# Designing an antibody Fv against an ANTAR domain protein

How can one binder satisfy a surface that is oily in some places and charged in others? This site on an ANTAR domain-containing protein from Actinomycetes mixes leucines and valines with arginines and aspartates, across helices and a proline-rich loop. Burying hydrocarbon is favorable, but burying an unpartnered charge is costly.

Target: MGTSSELNGVLSERHVIAIAVGMLMQRCKLRRIDATRRLTQVATVSKVSMFDAASLLIDTHPRPLRPEYN

Starting design: VH: QVQLVQSGAEVKKPGASVKVSCKGSGYTFTDYYLHWVRQAPGQRLEWIGEIDPGDGDTRYNQKFKGRVTLTVDISASTAYMELSSLRSEDTAVYYCARSFLIFGALDIWGQGTLVTVSS VL: DVVMTQSPLSLPVTPGEPASISCRSSQSLQSRFGNYRLNWYLQKPGQSPQLLIYGAKYQYSGVPDRFSGSGSGTDFTLKISRVEAEDVGVYYCMQNLYLPYTFGQGTKVEIK

Modelled complex:
């Protein structure tokens, strides 16, 4: 029971973080490791968790993805 | 240090155009959207529009669409705002500001450019 | 356009005392991830606006801990736990959920 909730919570948080990292990779033309470091730096500077930084990054008025990226 | 430096004050007559520049330094210019915001004397701040320097894509406050044009020169790390058909009510301080990972949160602002429109 | 309404519009304060500024929006500012797209700025005399609070409650880097934000839906508050002389200026709330982005009227904080 607790394991299932933890996995669902971790998976949901990991998904949001992965989306934000992917957006940074696409936007800033970064490798995944560099985009992850960039998100970590933003979270640290902003005094928020990785999840909060990621959710705030992707939680904006959306712009369509460019066709060359999907 | 990250900064945005704007061109100097302008005095214009009604019907003219003005072009304000905003040069970014201390960061990767194309990683951030640039926004323009104005403040007329005694009035609240008013969002004009935004530009993605990476591809030149723009969004405008419809109040200004048709009179405002946002452009960038990537090689100069400089954004421009041109406002045409000026009227006295366009007298304001014009700011550029950037946003990044917190889209729409304007974290770094230029010093402002006073545009005065008078006969 | 989303209308942002601040109160009070003028707030005389004594240094060391708390201050509180209200901002109301004509529409909910809650995004689909549950964040509130509400930001607070301070414009000190003769300066450009500076970001204090984003996402209703998150302190921007370098902002003193005496500044805090709270609220939900359409009602938001900026609090200064102990006002200092350097805190004088005009405070603006701003929504960045709906285009065009819109600002409140401003609250002038001054030493009485």
């Amino acid at each position: 029971m607790g394991t299932s909730s933890e996995l669902n919570g971790v998976l949901s948080e990991r998904h949001v973080i992965a989306i934000a990292v992917g957006m940074l990779m696409q936007r800033c033309k970064l490798r995944r490791i560099d985009a992850t470091r960039r998100l970590t730096q933003v979270a640290t500077v902003s005094k928020v968790s990785m999840f909060d930084a990621a959710s705030l990054l992707i939680d904006t008025h959306p712009r369509p993805l460019r066709p060359e990226y999907n | 240090q990250v900064q945005l430096v704007q061109s100097g004050a302008e005095v214009k007559k009604p019907g003219a155009s003005v072009k304000v520049s905003c040069k970014g330094s201390g960061y990767t210019f194309t990683d951030y959207y640039l926004h323009w915001v104005r403040q007329a004397p005694g009035q609240r701040l008013e969002w004009i529009g935004e530009i993605d320097p990476g591809d030149g894509d723009t969004r405008y406050n419809q109040k200004f669409k048709g009179r405002v044009t946002l452009t960038v020169d990537i090689s100069a790390s400089t954004a421009y705002m041109e406002l045409s058909s000026l009227r006295s009510e366009d007298t304001a301080v014009y700011y550029c500001a950037r946003s990044f990972l917190i889209f729409g949160a304007l974290d770094i602002w230029g010093q402002g450019t006073l545009v005065t429109v008078s006969s | 356009d989303v209308v942002m309404t601040q109160s009070p519009l003028s707030l005389p304060v004594t240094p060391g005392e708390p201050a509180s500024i209200s901002c109301r929006s004509s529409q909910s500012l809650q995004s689909r991830f549950g964040n509130y797209r509400l930001n607070w700025y301070l414009q000190k005399p003769g300066q450009s606006p500076q970001l204090l609070i984003y996402g209703a409650k998150y302190q921007y880097s370098g902002v003193p801990d005496r500044f805090s934000g709270s609220g939900s839906g359409t009602d938001f508050t900026l609090k200064i736990s102990r006002v200092e002389a350097e805190d004088v200026g005009v405070y603006y709330c701003m929504q960045n959920l709906y285009l065009p982005y819109t600002f409140g009227q401003g609250t002038k904080v001054e030493i009485k």

Binder residues carry H: (heavy chain) or L: (light chain), target residues have no prefix, and numbering is sequential along each chain. Every structure and binding outcome here is computed rather than measured.

## Mutant 1

Problem: The starting design cannot be placed reliably on the target, so its contacts are unknown. Evaluate how H:p.Asp31Glu in CDR-H1 and H:p.Arg59Trp in CDR-H2 affect it.

Solution: The mutant probably matches the start, which is retained. H:Glu31 makes a salt bridge with Arg38, touches Cys28 and forms a backbone hydrogen bond to Arg27, while H:Trp59 rests on His61. These contacts bring no evident advantage.

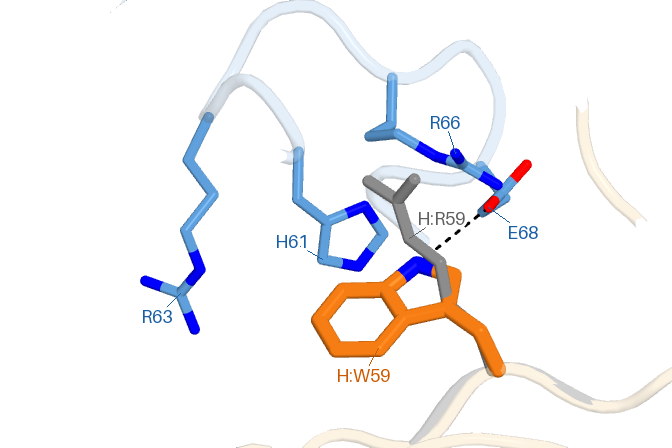
H:p.Arg59Trp near His61 and Arg63, with the old binder overlaid on the new pose (old side chain gray, new orange, target blue). Each close-up shows one of several predicted models, with close polar atoms joined by dashes; only those that persist from model to model count as bonds in the text.

## Mutant 2

Problem: H:p.Asp52Gln removes a negative charge from CDR-H2, and L:p.Leu99Glu adds one to CDR-L3. Is this a gain-of-affinity pair?

Solution: No, predicted affinity is unchanged, and the pose remains uncertain.

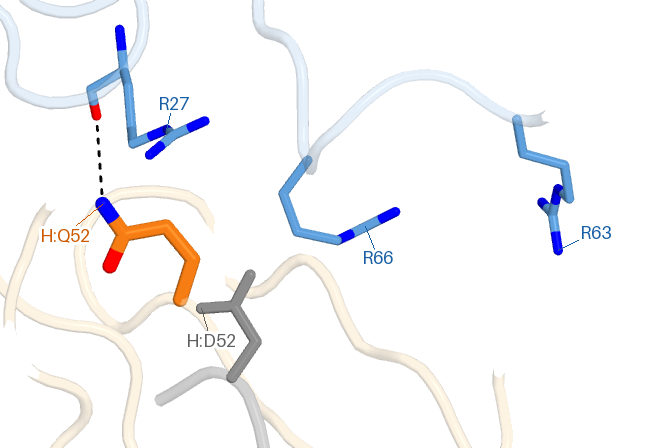
H:p.Asp52Gln with Arg27, Arg63 and Arg66.

## Mutant 3

Problem: H:p.Phe103Asn makes a CDR-H3 position polar, and L:p.Asn35Ser shortens a CDR-L1 side chain. Should they be avoided?

Solution: Not necessarily; they are predicted to be neutral. Without a dependable pose, this says little about either position.

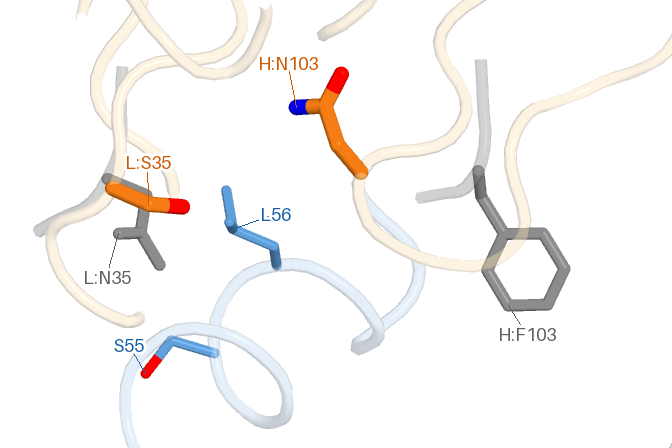
H:p.Phe103Asn and L:p.Asn35Ser near Ser55 and Leu56, with the old binder overlaid on the new pose.

## Mutant 4

Problem: H:p.Thr30Leu and H:p.Tyr33Ile in CDR-H1 and L:p.Tyr58Phe in CDR-L2 each remove a hydroxyl. Describe the predicted binding consequence.

Solution: None. The more hydrophobic loops still find no clear placement.

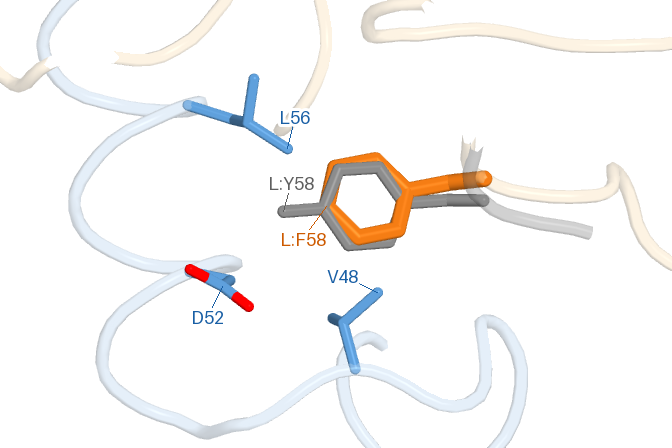
L:p.Tyr58Phe with Val48, Asp52 and Leu56.

## Mutant 5

Problem: Evaluate H:p.Ile102Phe, which trades a branched CDR-H3 side chain for an aromatic ring.

Solution: It probably matches the start, and the model is too uncertain to assign the ring any contacts.

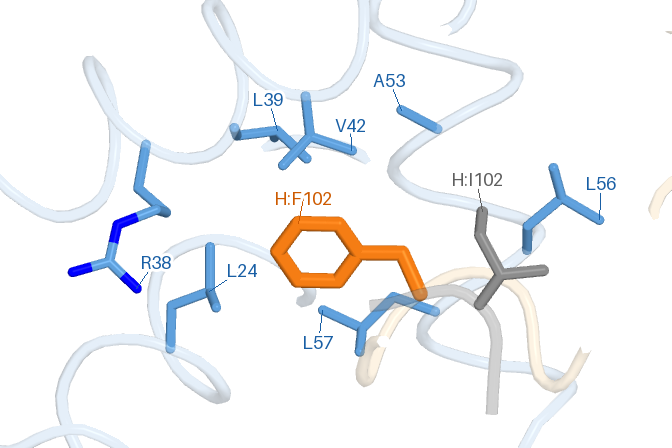
H:p.Ile102Phe among Leu24, Leu39, Val42 and Leu57.

## Mutant 6

Problem: Do the hydrophobic substitutions H:p.Asp31Phe in CDR-H1 and L:p.Tyr58Val in CDR-L2 raise affinity?

Solution: No, computed affinity stays about level, with the binding geometry unresolved.

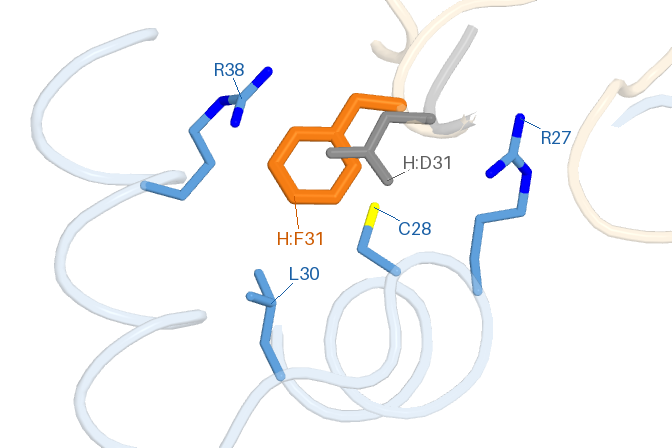
H:p.Asp31Phe with Arg27, Cys28 and Arg38.

## Mutant 7

Problem: Should L:p.Gln59Asp, which adds an acid to CDR-L2, be avoided?

Solution: Not necessarily; it is modelled as neutral. L:Asp59 finds no consistent partner on the target, which may explain why.

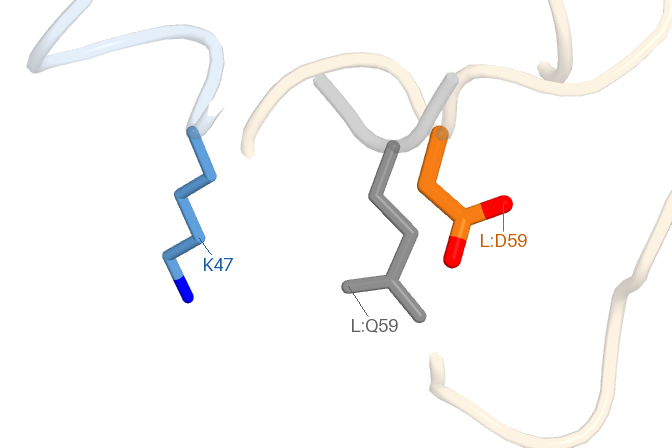
L:p.Gln59Asp with Lys47.

## Mutant 8

Problem: H:p.Tyr32Trp enlarges a CDR-H1 ring. What verdict describes its expected effect on binding?

Solution: None. H:Trp32 only grazes Arg27, probably too lightly to matter.

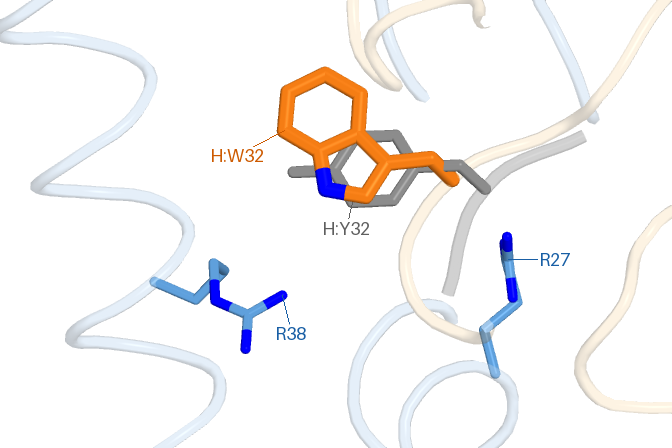
H:p.Tyr32Trp with Arg27 and Arg38.

## Mutant 9

Problem: Evaluate H:p.Tyr32Asn in CDR-H1 together with L:p.Ser61Ile in CDR-L2.

Solution: The mutant probably matches the start, still the best design so far. H:Asn32 just brushes Arg27, and L:Ile61 makes no lasting contact.

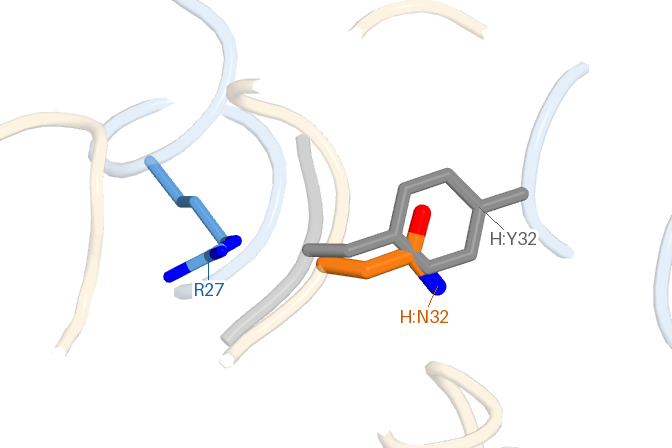
H:p.Tyr32Asn near Arg27, with the old binder overlaid on the new pose.

## Mutant 10

Problem: H:p.Tyr32Trp is now paired with H:p.Ser99Tyr, which enlarges a CDR-H3 side chain. Is this a gain-of-affinity pair?

Solution: Yes, predicted affinity improves, and both substitutions are carried forward. H:Trp32 lies against Leu24 and Cys28, while H:Tyr99 meets Pro62 and hydrogen-bonds to the Thr60 backbone. Tryptophan alone is neutral, so the tyrosine appears decisive, alone or in partnership, perhaps by spanning a gap that serine cannot.

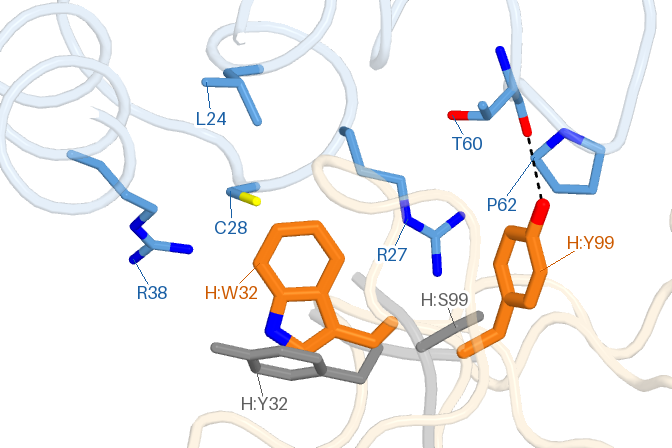
H:p.Tyr32Trp and H:p.Ser99Tyr with Leu24, Cys28, Thr60 and Pro62.

## Mutant 11

Problem: H:Phe100 in CDR-H3 rests on Val42, and L:Ser61 in CDR-L2 skims Val45. Should H:p.Phe100Glu with L:p.Ser61Thr be avoided?

Solution: Yes, predicted binding drops, and the pair is discarded. L:Thr61 packs against Val45, but H:Glu100 has no stable partner, and H:Trp32 loses Leu24 and Cys28. Replacing a ring with a charge beside valine is the likely cost, although neither substitution is tested alone.

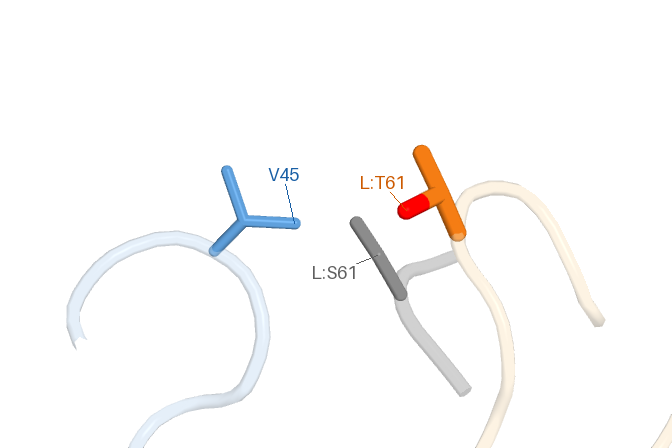
L:p.Ser61Thr beside Val45.

## Mutant 12

Problem: H:Ile102 in CDR-H3 contacts Leu24, Val42 and Leu57, while L:Tyr58 contacts Val48 and Leu56. Give the predicted consequence of H:p.Ile102Met with L:p.Tyr58Phe.

Solution: None. H:Met102 reaches the same residues, and L:Phe58 keeps only Val48. Both remain hydrophobic, which plausibly explains the tolerance. The best design so far stays as it is.

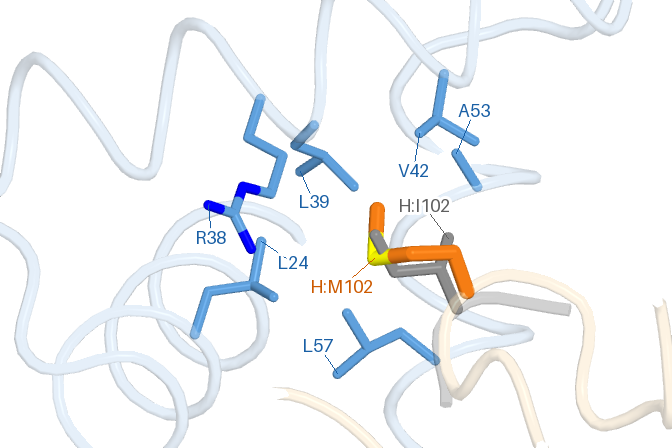
H:p.Ile102Met among Leu24, Val42 and Leu57.

## Mutant 13

Problem: H:Tyr99 bonds to the Thr60 backbone and touches Pro62. Evaluate H:p.Tyr99Leu against the best design so far.

Solution: It probably underperforms and is not kept. Leucine touches Thr60, but its side chain cannot hydrogen-bond. Nearby packing also changes: H:Phe100 loses Val42, and H:Ile102 trades Leu24 for Ala53. Since both serine and leucine fare worse, the position may need reach combined with a polar tip.

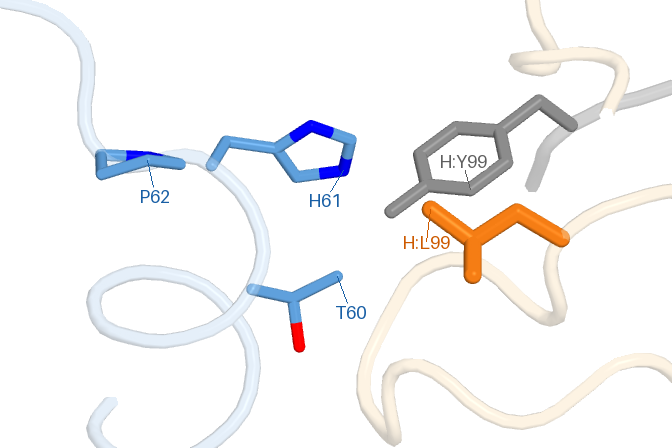
H:p.Tyr99Leu with Thr60, His61 and Pro62.

## Mutant 14

Problem: L:Phe33 in CDR-L1 touches Val16, Ser55, Ile58 and Asp59, and its backbone bonds to Asp59. Is L:p.Phe33Leu a gain-of-affinity substitution?

Solution: Yes, modelled affinity improves, and leucine is kept. It preserves all those contacts except Val16. L:Asn35 gains a hydrogen bond to the Ser55 backbone, while L:Arg37 loses one to the Thr60 backbone. The smaller side chain may let the loop settle better against the helix, although this exchange of contacts does not establish why.

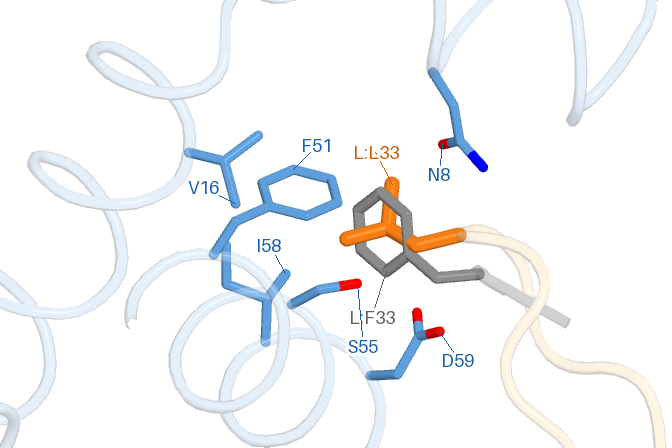
L:p.Phe33Leu with Val16, Ser55, Ile58 and Asp59.

## Mutant 15

Problem: H:Trp32 covers Leu24 and Cys28, L:Arg37 in CDR-L1 touches Thr60 and bonds to the Asp59 backbone, and L:Tyr58 meets Val48. Should the combination of H:p.Trp32Asp, L:p.Arg37Lys and L:p.Tyr58Phe be avoided?

Solution: No, it greatly boosts predicted binding, and all three are carried forward. H:Asp32 scarcely reaches Arg27, L:Lys37 keeps the Asp59 bond and meets Pro62, and L:Phe58 lies across Val48, Asp52 and Leu56. The binder also repositions, so that H:Tyr33 hydrogen-bonds to Arg27 and packs against His61, while H:Glu50 bonds to His61.

Removing the bulky tryptophan may make room for this polar network. No single substitution can take the credit, however, and L:p.Tyr58Phe also appears in two neutral mutants.

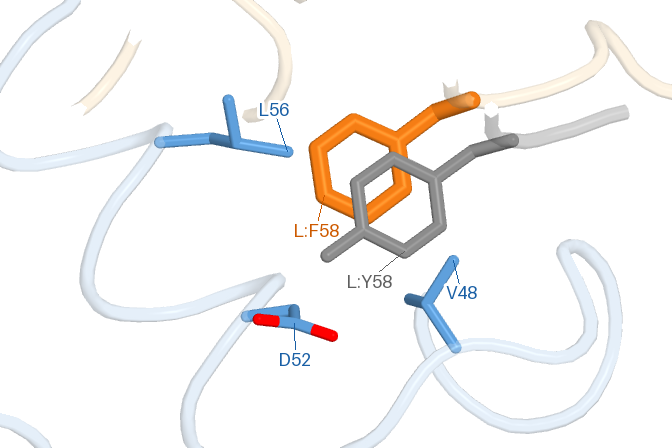
L:p.Tyr58Phe beside Val48, Asp52 and Leu56.

## Mutant 16

Problem: H:Asp52 forms a salt bridge with Arg27. In CDR-L1, L:Ser31 bonds to Asp59, and L:Arg32 lies against Arg63, their backbones hydrogen-bonded despite the like charges. Sum up the predicted effect of H:p.Asp52Trp, L:p.Ser31Tyr and L:p.Arg32Trp.

Solution: Decline. H:Trp52 rests on Arg27 and L:Tyr31 on Asp59, which L:Trp32 only grazes. The original polar bonds vanish, as do those from the H:Thr30 and H:Asp31 backbones to Arg27. Aromatic packing seems a poor exchange around these charged residues, and the set is discarded.

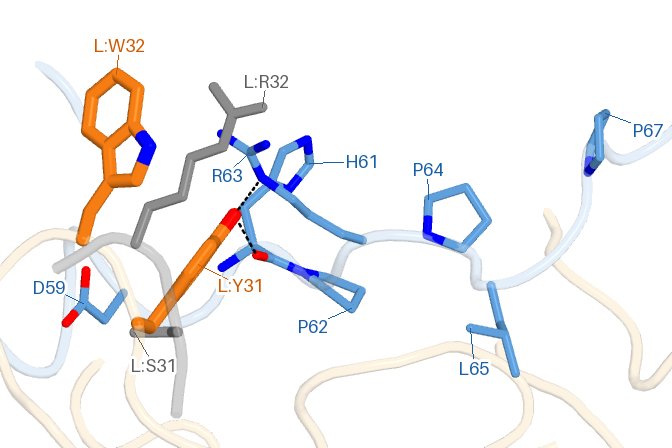
L:p.Arg32Trp and L:p.Ser31Tyr with Asp59, Arg63 and neighboring loop residues.

## Mutant 17

Problem: H:Tyr99 touches Thr60 and bonds to its backbone, while L:Tyr101 in CDR-L3 brushes His61. Evaluate H:p.Tyr99Phe with L:p.Tyr101Ser.

Solution: The mutant probably underperforms the best design so far and is dropped. H:Phe99 touches Thr60 without the bond, and L:Ser101 has no regular contact. The binder moves: H:Tyr33 switches its hydrogen bond from Arg27 to Arg63, and H:Arg59 leaves His61. A role for the H:Tyr99 hydroxyl would fit mutant 13, though the light-chain substitution may contribute.

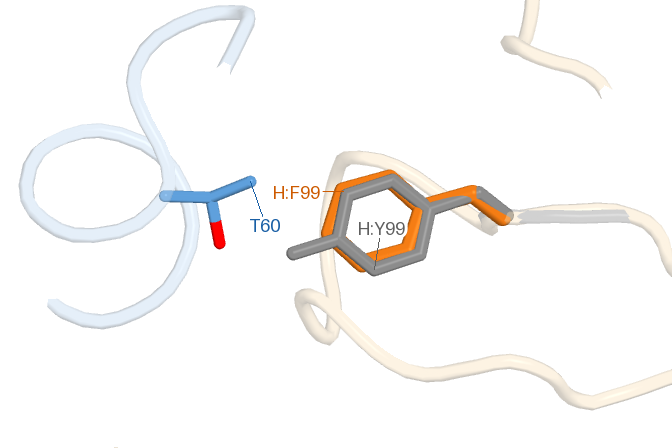
H:p.Tyr99Phe near Thr60, with the old binder overlaid on the new pose.

## Mutant 18

Problem: H:Ile102 sits among Leu24, Leu39, Val42 and Leu57, bonding backbone to backbone with Leu57. H:Phe103 covers Val42 and Ser46, and L:Ser31 bonds to Asp59. Do H:p.Ile102Leu, H:p.Phe103Asn and L:p.Ser31Thr raise affinity?

Solution: No, they sharply reduce predicted affinity and are not kept. L:Thr31 retains its bond, but H:Leu102 loses Leu39 and the backbone bond, and H:Asn103 merely skims Leu56 and Thr60. The pose changes, breaking the bonds from H:Tyr33 to Arg27 and H:Glu50 to His61.

Weakened CDR-H3 packing is a plausible cause, though the substitutions are not separated. H:p.Phe103Asn also appears in neutral mutant 3, where there may be no settled interface to lose.

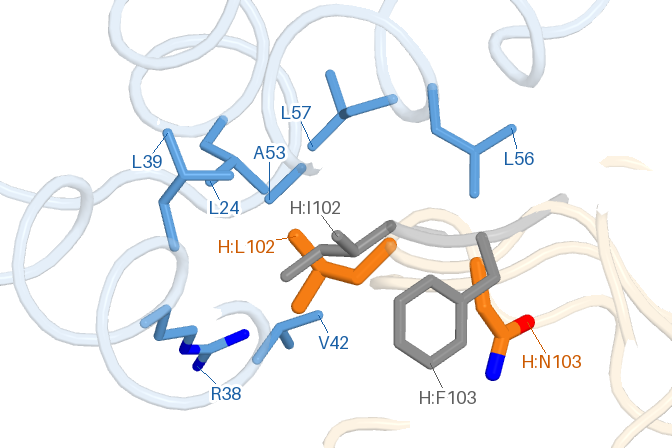
H:p.Ile102Leu and H:p.Phe103Asn with Leu24, Leu39, Val42, Leu56 and Leu57.

## What the predictions favor

Mutant 15 is the best design overall, with a confidently modelled interface and far better predicted binding than the start. Its net substitutions are H:p.Tyr32Asp, H:p.Ser99Tyr, L:p.Phe33Leu, L:p.Arg37Lys and L:p.Tyr58Phe.

Final design: VH: QVQLVQSGAEVKKPGASVKVSCKGSGYTFTDDYLHWVRQAPGQRLEWIGEIDPGDGDTRYNQKFKGRVTLTVDISASTAYMELSSLRSEDTAVYYCARYFLIFGALDIWGQGTLVTVSS VL: DVVMTQSPLSLPVTPGEPASISCRSSQSLQSRLGNYKLNWYLQKPGQSPQLLIYGAKFQYSGVPDRFSGSGSGTDFTLKISRVEAEDVGVYYCMQNLYLPYTFGQGTKVEIK

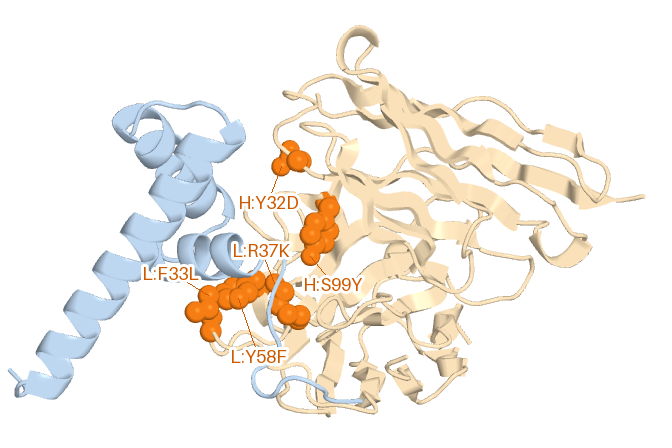
The final complex, with the target pale blue, the binder pale orange and side chains that differ from the start as orange spheres.

On the helices, the predictions favor hydrophobic side chains: H:Phe100, H:Ile102 and H:Phe103 around Val42, L:Phe58 over Val48 and Leu56, and leucine rather than phenylalanine at L:33.

Around that core they favor matched polar partners. H:Tyr99 and L:Lys37 bond to the target backbone, H:Asp52 and H:Tyr33 engage Arg27, H:Asp31 pairs with Arg38, H:Glu50 and H:Arg59 hold His61, and small L:Ser31 meets Asp59. Many of these roles are inferred from modelled contacts or combined substitutions.

The predictions argue against putting polar side chains in place of the CDR-H3 phenylalanines, removing the hydroxyl at H:99, or replacing the polar partners of Arg27 and Asp59 with bulky rings.